Target, a phosphocarrier protein from an unclassified Halanaerobium: MIEKKIKIKNNNFLRAHYVAEFVNKSISYKSNITIAFDKKEVNAKNIIEVMNLRLDIDNKIEIKASGEDEKTAVIELKAFVNDETKTTNN

Starting nanobody (VHH), numbered sequentially like the target: QVQLVETGGGLVQAGGSLRLSCAASGNESKIYFYGWFRQAPGKQRELVAAIAKEVGPLYADSVKGRFTISRDNTKGSVYLQMNSLKPEDTAVYYCAAVEMEDEDHSSDYWGRGTQVTVSS

The two are predicted to dock like this:
Amino acid sequence: MIEKKIKIKNNNFLRAHYVAEFVNKSISYKSNITIAFDKKEVNAKNIIEVMNLRLDIDNKIEIKASGEDEKTAVIELKAFVNDETKTTNN
Amino acid sequence: QVQLVETGGGLVQAGGSLRLSCAASGNESKIYFYGWFRQAPGKQRELVAAIAKEVGPLYADSVKGRFTISRDNTKGSVYLQMNSLKPEDTAVYYCAAVEMEDEDHSSDYWGRGTQVTVSS
């Protein structure tokens, strides 16, 4: 199991489009992937659970992956979350 | 562009049922999934049911076993069957359609909402 801590820098996780992209990317990995926030752990491949976290600026999360591609999954998902080019207004 | 129109809301007693309909029109070729959100006064919007292109229906734990989302591909309609309704289900329900293939645009399409009121 590999985990990475991330501080959310924008409000993208409040937008359904962004959450759908994140979840679809999570689904592409074979590993089990969870997001830990505020004593909750949710399945990163479940759009309802991720959307309803309502992650916002300065929220601190952990992305955890367990499986054969766990290192790749965590690295690429952290890069997805930190990608400033995905920060768009409505 | 996709336009969404919700119908089927109303007043119902606890334990009752309602069926919400969402008529979708326009170019749906880029839509990845449809969902039903709800928002009660003074509360944050929550996604309660979703149906995606390649994934079966998904539900929030609060409605699982009581609500059923479905889509009629022939008519382009999305439905939410709500059974065993509770007063806490009282909210404005919004149909939403979400694009995945247009990274340069924020393309979440929303209906105007339909009020569901569940009396005790």

The site was mostly helical, with target A16, H17, A20, E21 and N24 in one stretch and a hydrophobic patch of I47, I48 and M51 in another. Binder Y32 in CDR1 and V98, M100 and D108 in CDR3 met the first stretch. Binder F37, L47, A50 and L58 covered the patch, and F33 bridged the two. All structures and outcomes here were computed rather than measured, and may not reflect real binding.

## Step 1: D102S/E103S/S107G

Predicted affinity for the D102S/E103S/S107G variant went up, and it became the current lead. None of these CDR3 positions held a steady target contact before or after. Removing two negative charges may have eased repulsion from target E21, but the contacts did not explain the gain.

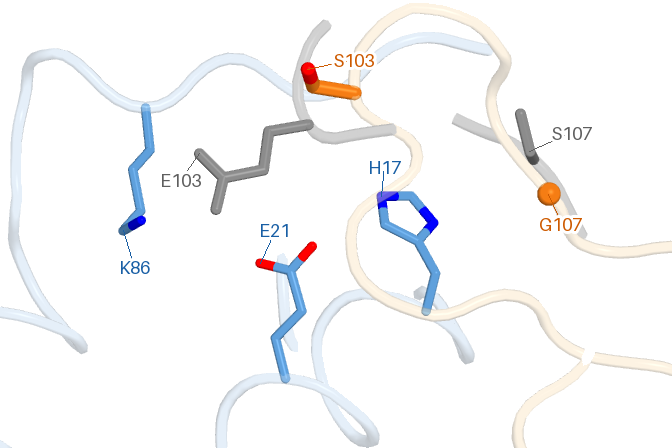
S107G and E103S near target H17, E21 and K86, with old side chains gray, new ones orange and target residues blue. Dashes in these pictures mark polar contacts in a single prediction; a bond that most other predictions lack is treated as absent in the text.

## Step 2: A50Y/E99Y/M100T

A50Y/E99Y/M100T appeared to impair predicted binding severely. Binder A50 in CDR2 had grazed target I47 and I48, E99 had grazed H17, and M100 had rested against A20, E21 and N24. The variant could not be placed reliably, so crowding by Y50 and lost reach at T100 were only possibilities.

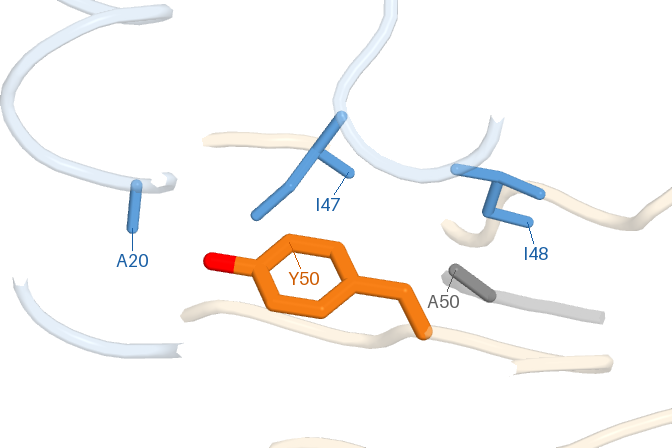
A50Y with target A20, I47 and I48.

## Step 3: V55Q

On this prediction, V55Q would make binding stronger, and it was carried forward. In CDR2, valine had made no steady contact, whereas the longer glutamine just reached target I27. The extra reach may have helped, although so light a touch was a thin explanation.

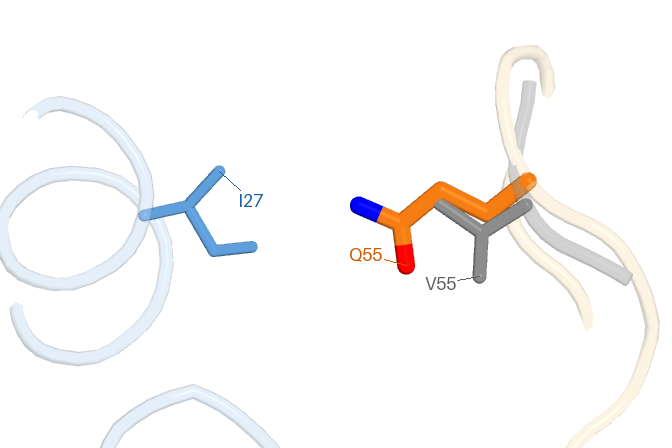
V55Q beside target I27.

## Step 4: Y32L

Predicted affinity for the Y32L variant fell sharply. Leucine sat against target A20, as tyrosine did in the current lead, but binder M100 lost its packing against target E21 and N24. The tyrosine may therefore have helped to position CDR3.

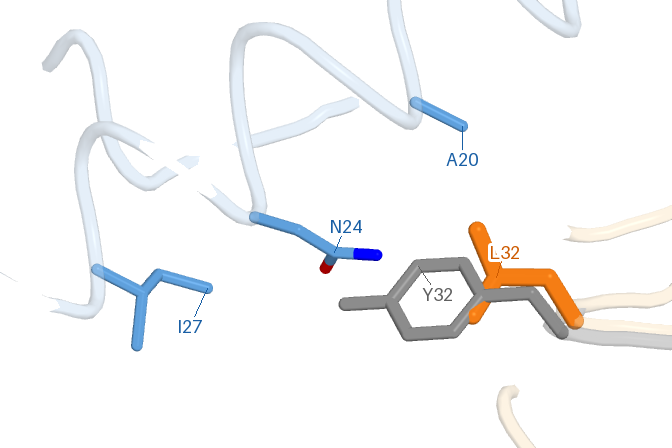
Y32L with target A20, N24 and I27.

## Step 5: I31F/L58E/H105T

I31F/L58E/H105T appeared to weaken modelled binding greatly. Position 31 stayed out of contact, and position 105 traded a light touch on target T88 for one on R15. E58 still lay against target I48, plausibly a costly place for a charge, and binder F33 lost contact with target A20.

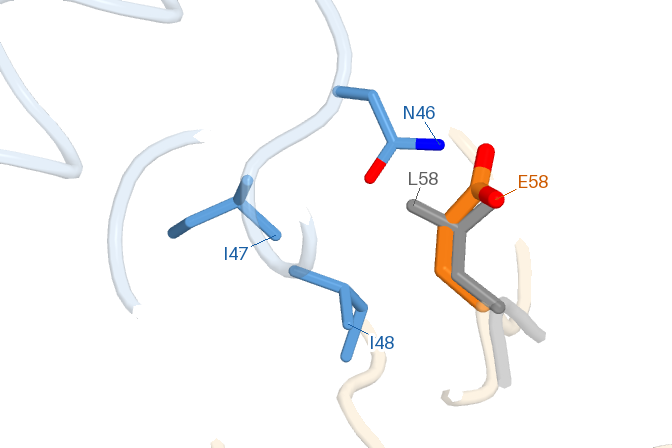
L58E with target N46, I47 and I48.

## Step 6: F33M/S106D/D108A

F33M/S106D/D108A was predicted to make binding much weaker. M33 kept target I47 but not A20, and position 106 lost a hydrogen bond to target N90. Alanine at 108 gave up both the packing and the backbone hydrogen bonds to target A16 and H17, probably the largest cost, though not an isolated one.

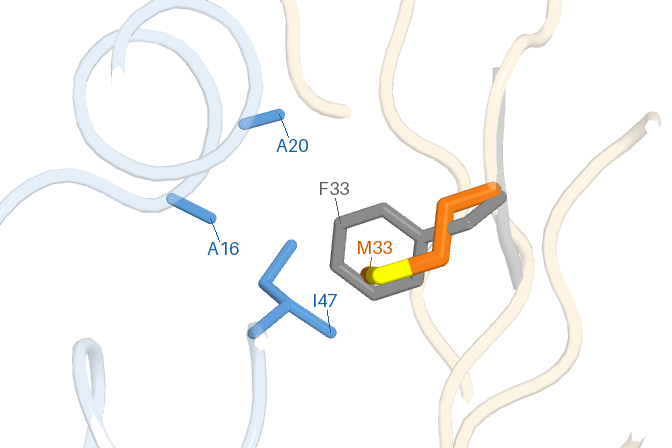
F33M with target A16, A20 and I47.

## Step 7: Y32N/F33Y/S102T

Predicted affinity for the Y32N/F33Y/S102T variant went down. The smaller N32 lost target A20, while Y33 kept the ring's contacts with A20 and I47 and added a hydrogen bond to N24, perhaps partial compensation. Position 102 shifted its faint contact from target H17 to E21.

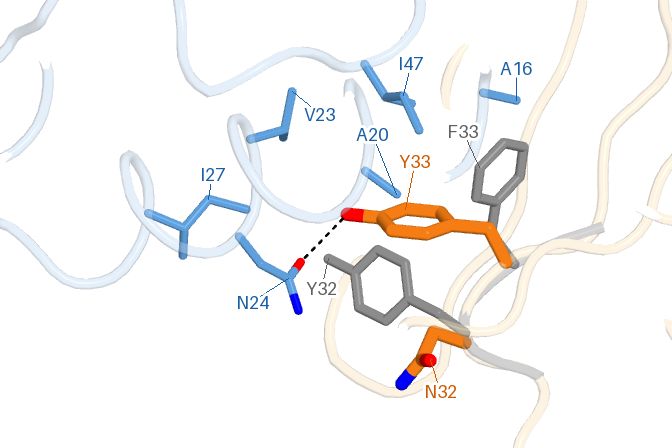
F33Y and Y32N with target residues including A20, N24 and I47.

## Step 8: L58D/S102R/D108S

L58D/S102R/D108S appeared to impair computed binding badly. D58 gained a hydrogen bond to target N46, and R102 only brushed H17 and E21. However, S108 lost the backbone bonds to target A16 and H17, and binder R45 lost its backbone bond to target R54. These losses probably outweighed the new bond.

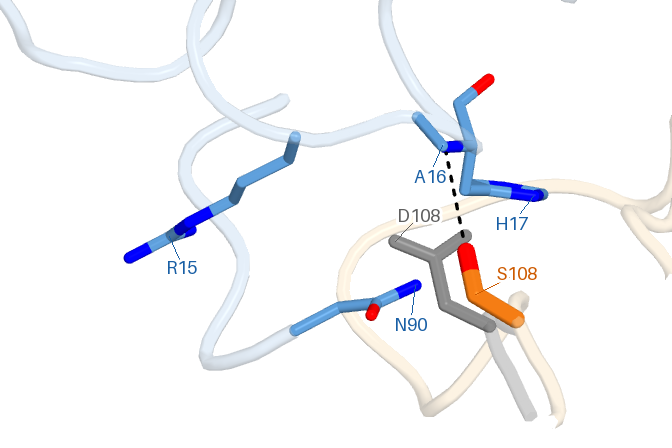
D108S with target R15, A16, H17 and N90.

## Step 9: Q55E/S102T/G107F

On this prediction, Q55E/S102T/G107F would make binding far weaker. Binder Q55 had lightly touched target I27, as S102 and G107 had H17. A charge beside isoleucine or a hydrophobic ring in CDR3 may have fitted poorly, but no dependable complex was obtained to show it.

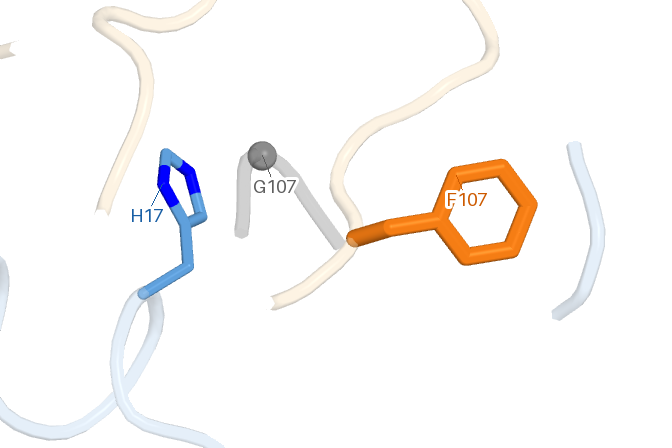
G107F beside target H17.

## Step 10: F33M/L58S/G107H

Predicted affinity for the F33M/L58S/G107H variant rose, and all three edits joined the current lead. M33 kept target I47 but lost A20, the small, neutral S58 still met I48, and H107 only skimmed H17, as glycine had. The new contacts lay elsewhere: binder S106 packed against target H17, and D108 added a hydrogen bond to it. A better seated CDR3 may explain the gain, but no single edit could be credited.

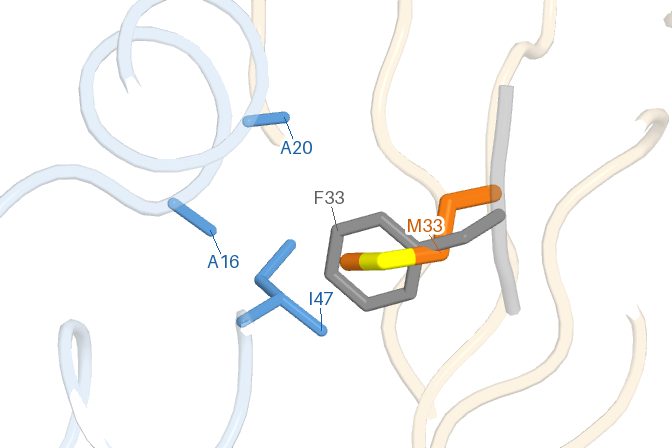
F33M with target A16, A20 and I47.

## Step 11: M33F/M100E/H107D

M33F/M100E/H107D appeared to reduce predicted binding steeply. F33 regained target A20, but E100 lost methionine's packing against A20 and E21, and D107 merely brushed H17. Binder E101 also came up against target E21, pairing like charges. This suggested that the surface suited a more acidic CDR3 poorly.

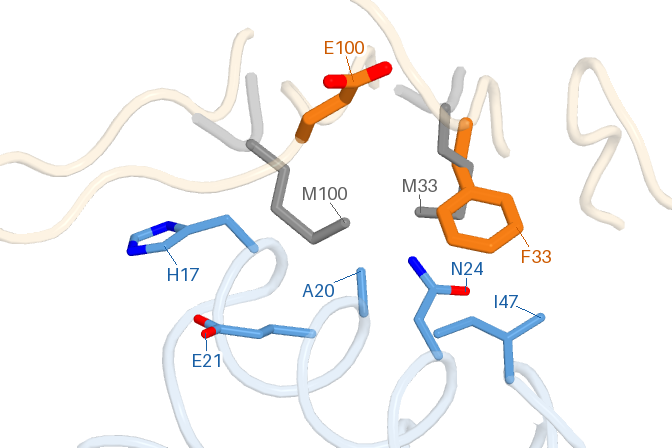
M33F and M100E with target H17, A20, E21, N24 and I47.

## Step 12: D104N/S106D/H107L

D104N/S106D/H107L was expected to make binding much weaker. Binder S106 had packed against target H17, with H107 just touching it and D104 grazing T85. Changing two neighbours of H17 may have unsettled the loop, but the variant's placement was too uncertain to tell.

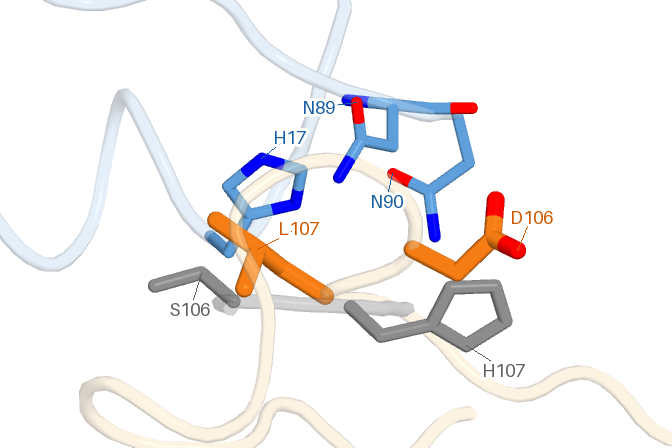
S106D and H107L laid onto the earlier design's pose, with target H17, N89 and N90.

## Step 13: A50M/Y59W/S106A

Predicted affinity for the A50M/Y59W/S106A variant dropped steeply, and no reliable binding orientation emerged. Binder A50 and Y59 had both skirted target I48, and S106 had rested on H17. As in step 2, a larger residue at 50 may have lacked room, though neither step tested it alone.

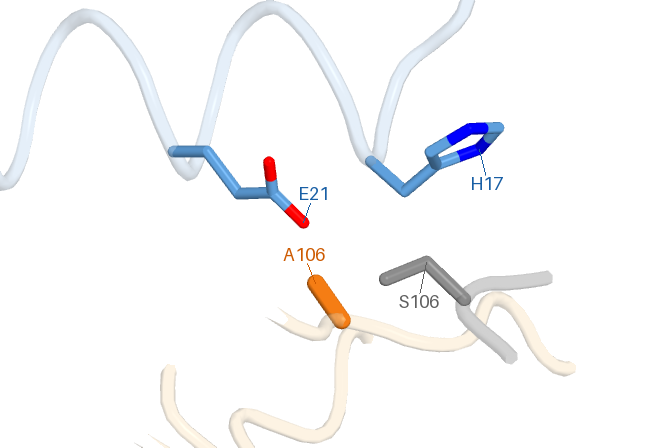
S106A with target H17 and E21.

## Step 14: S103T/S106T/D108L

S103T/S106T/D108L appeared to impair modelled binding severely, leaving the complex poorly defined. S103 had made no steady contact, whereas S106 and D108 had both engaged target H17. A leucine side chain cannot accept hydrogen bonds, which made D108L the likeliest cause.

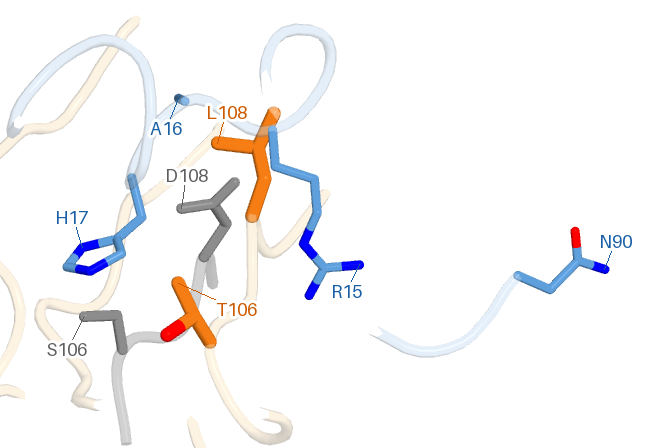
D108L and S106T with target R15, A16, H17 and N90.

## Step 15: Y32F/Y59L/S103V

On this prediction, Y32F/Y59L/S103V would make binding far weaker. Lacking the hydroxyl, F32 kept target A20 but lost the hydrogen bond and packing with N24. Contacts at 59 and 103 were unchanged, but binder D61 came close to the similarly charged target E49. Both effects may have contributed.

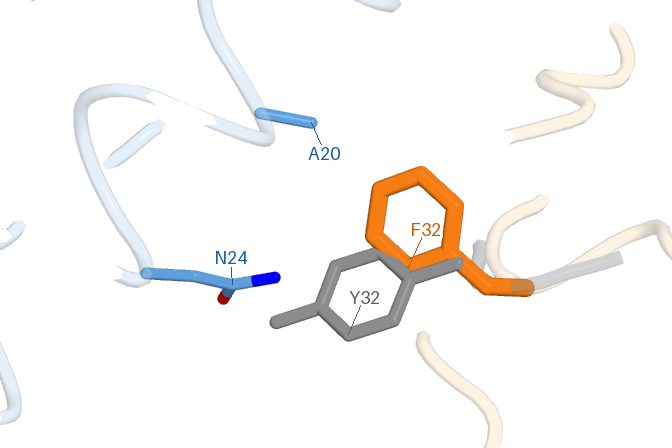
Y32F with target A20 and N24.

## Step 16: Y32S/D104N/H107L

Predicted affinity for the Y32S/D104N/H107L variant fell sharply. S32, presumably too short, lost tyrosine's contacts with target A20 and N24. The other positions remained marginal, with 104 moving from target T85 to T88 and 107 still brushing H17.

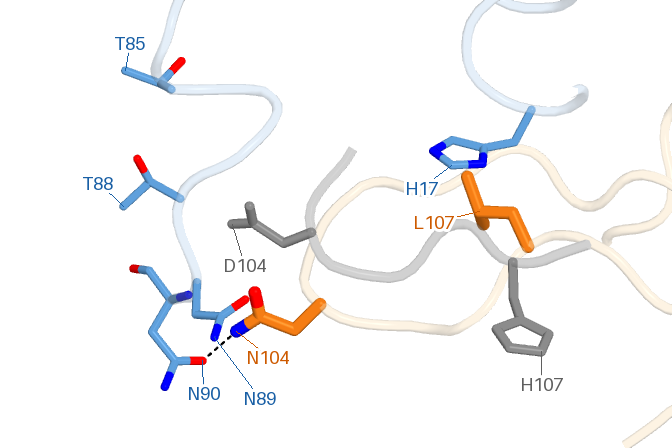
D104N and H107L with target residues including H17, T85 and T88.

## Step 17: V98T

V98T alone appeared to weaken predicted binding greatly. Valine had packed against target A16 and H17. Threonine has a similar shape but replaces a methyl with a hydroxyl, so the position probably needed a nonpolar surface. The variant's own contacts could not be assigned with confidence.

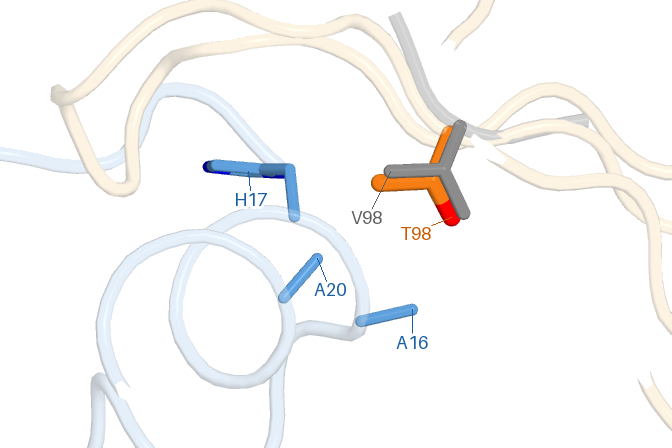
V98T laid onto the earlier design's pose, with target A16, H17 and A20.

## Step 18: Y59W/S103D/D108N

Y59W/S103D/D108N was predicted to make binding much weaker and gave no trustworthy complex. Y59 had only grazed target I48, and S103 had no steady partner. Neutral asparagine may have been a poorer acceptor than aspartate for the backbone of target A16 and H17, although the bulk at 59 or charge at 103 could also have mattered.

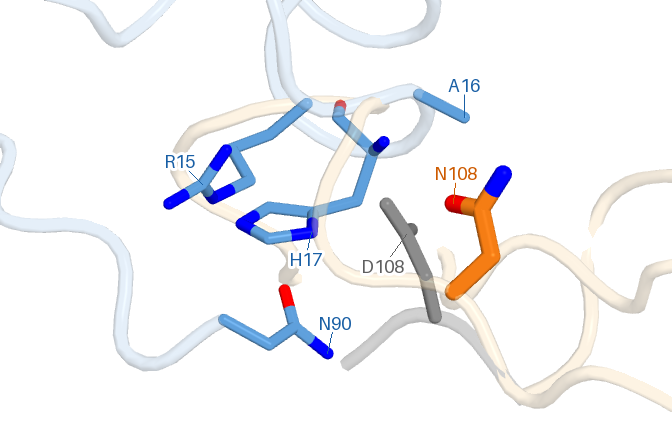
D108N laid onto the earlier design's pose, with target R15, A16, H17 and N90.

## Final design

The best design came from step 10 and carried F33M/V55Q/L58S/D102S/E103S/S107H. It was predicted to bind far better than the start, with a confidently modelled interface.

Final sequence: QVQLVETGGGLVQAGGSLRLSCAASGNESKIYMYGWFRQAPGKQRELVAAIAKEQGPSYADSVKGRFTISRDNTKGSVYLQMNSLKPEDTAVYYCAAVEMESSDHSHDYWGRGTQVTVSS

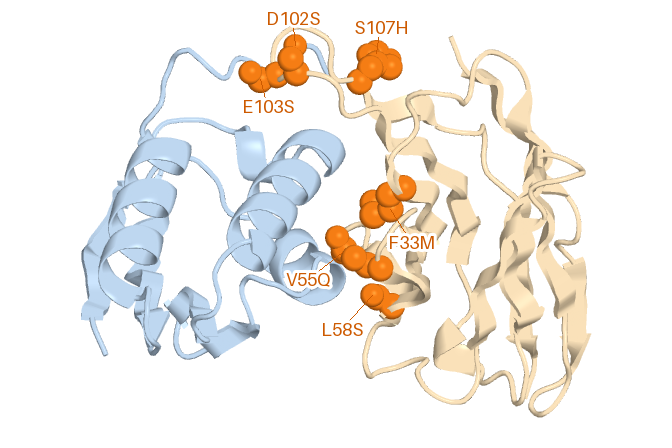
The whole final complex, with the target pale blue, the binder pale orange and side chains that differ from the start as orange spheres.

## What the predictions favored

Around target A16 and H17, the predictions favored aspartate at binder 108 for hydrogen bonding, nonpolar valine at 98 and serine at 106. Along target A20, E21 and N24, they favored tyrosine at 32, with both ring and hydroxyl, and a long, uncharged methionine at 100. Glutamine was preferred to valine at 55, beside target I27.

Binder M33, S58, F37 and L47 covered the hydrophobic patch, while Q44 and R45 hydrogen-bonded to target R54. The framework residues among these were never edited, so their preferences remained untested.

The predictions argued against replacing Y32, V98 or D108. Less certainly, because the edits came in groups, they also disfavored bulk at 50 and added acidic residues at 55, at 58 or in CDR3.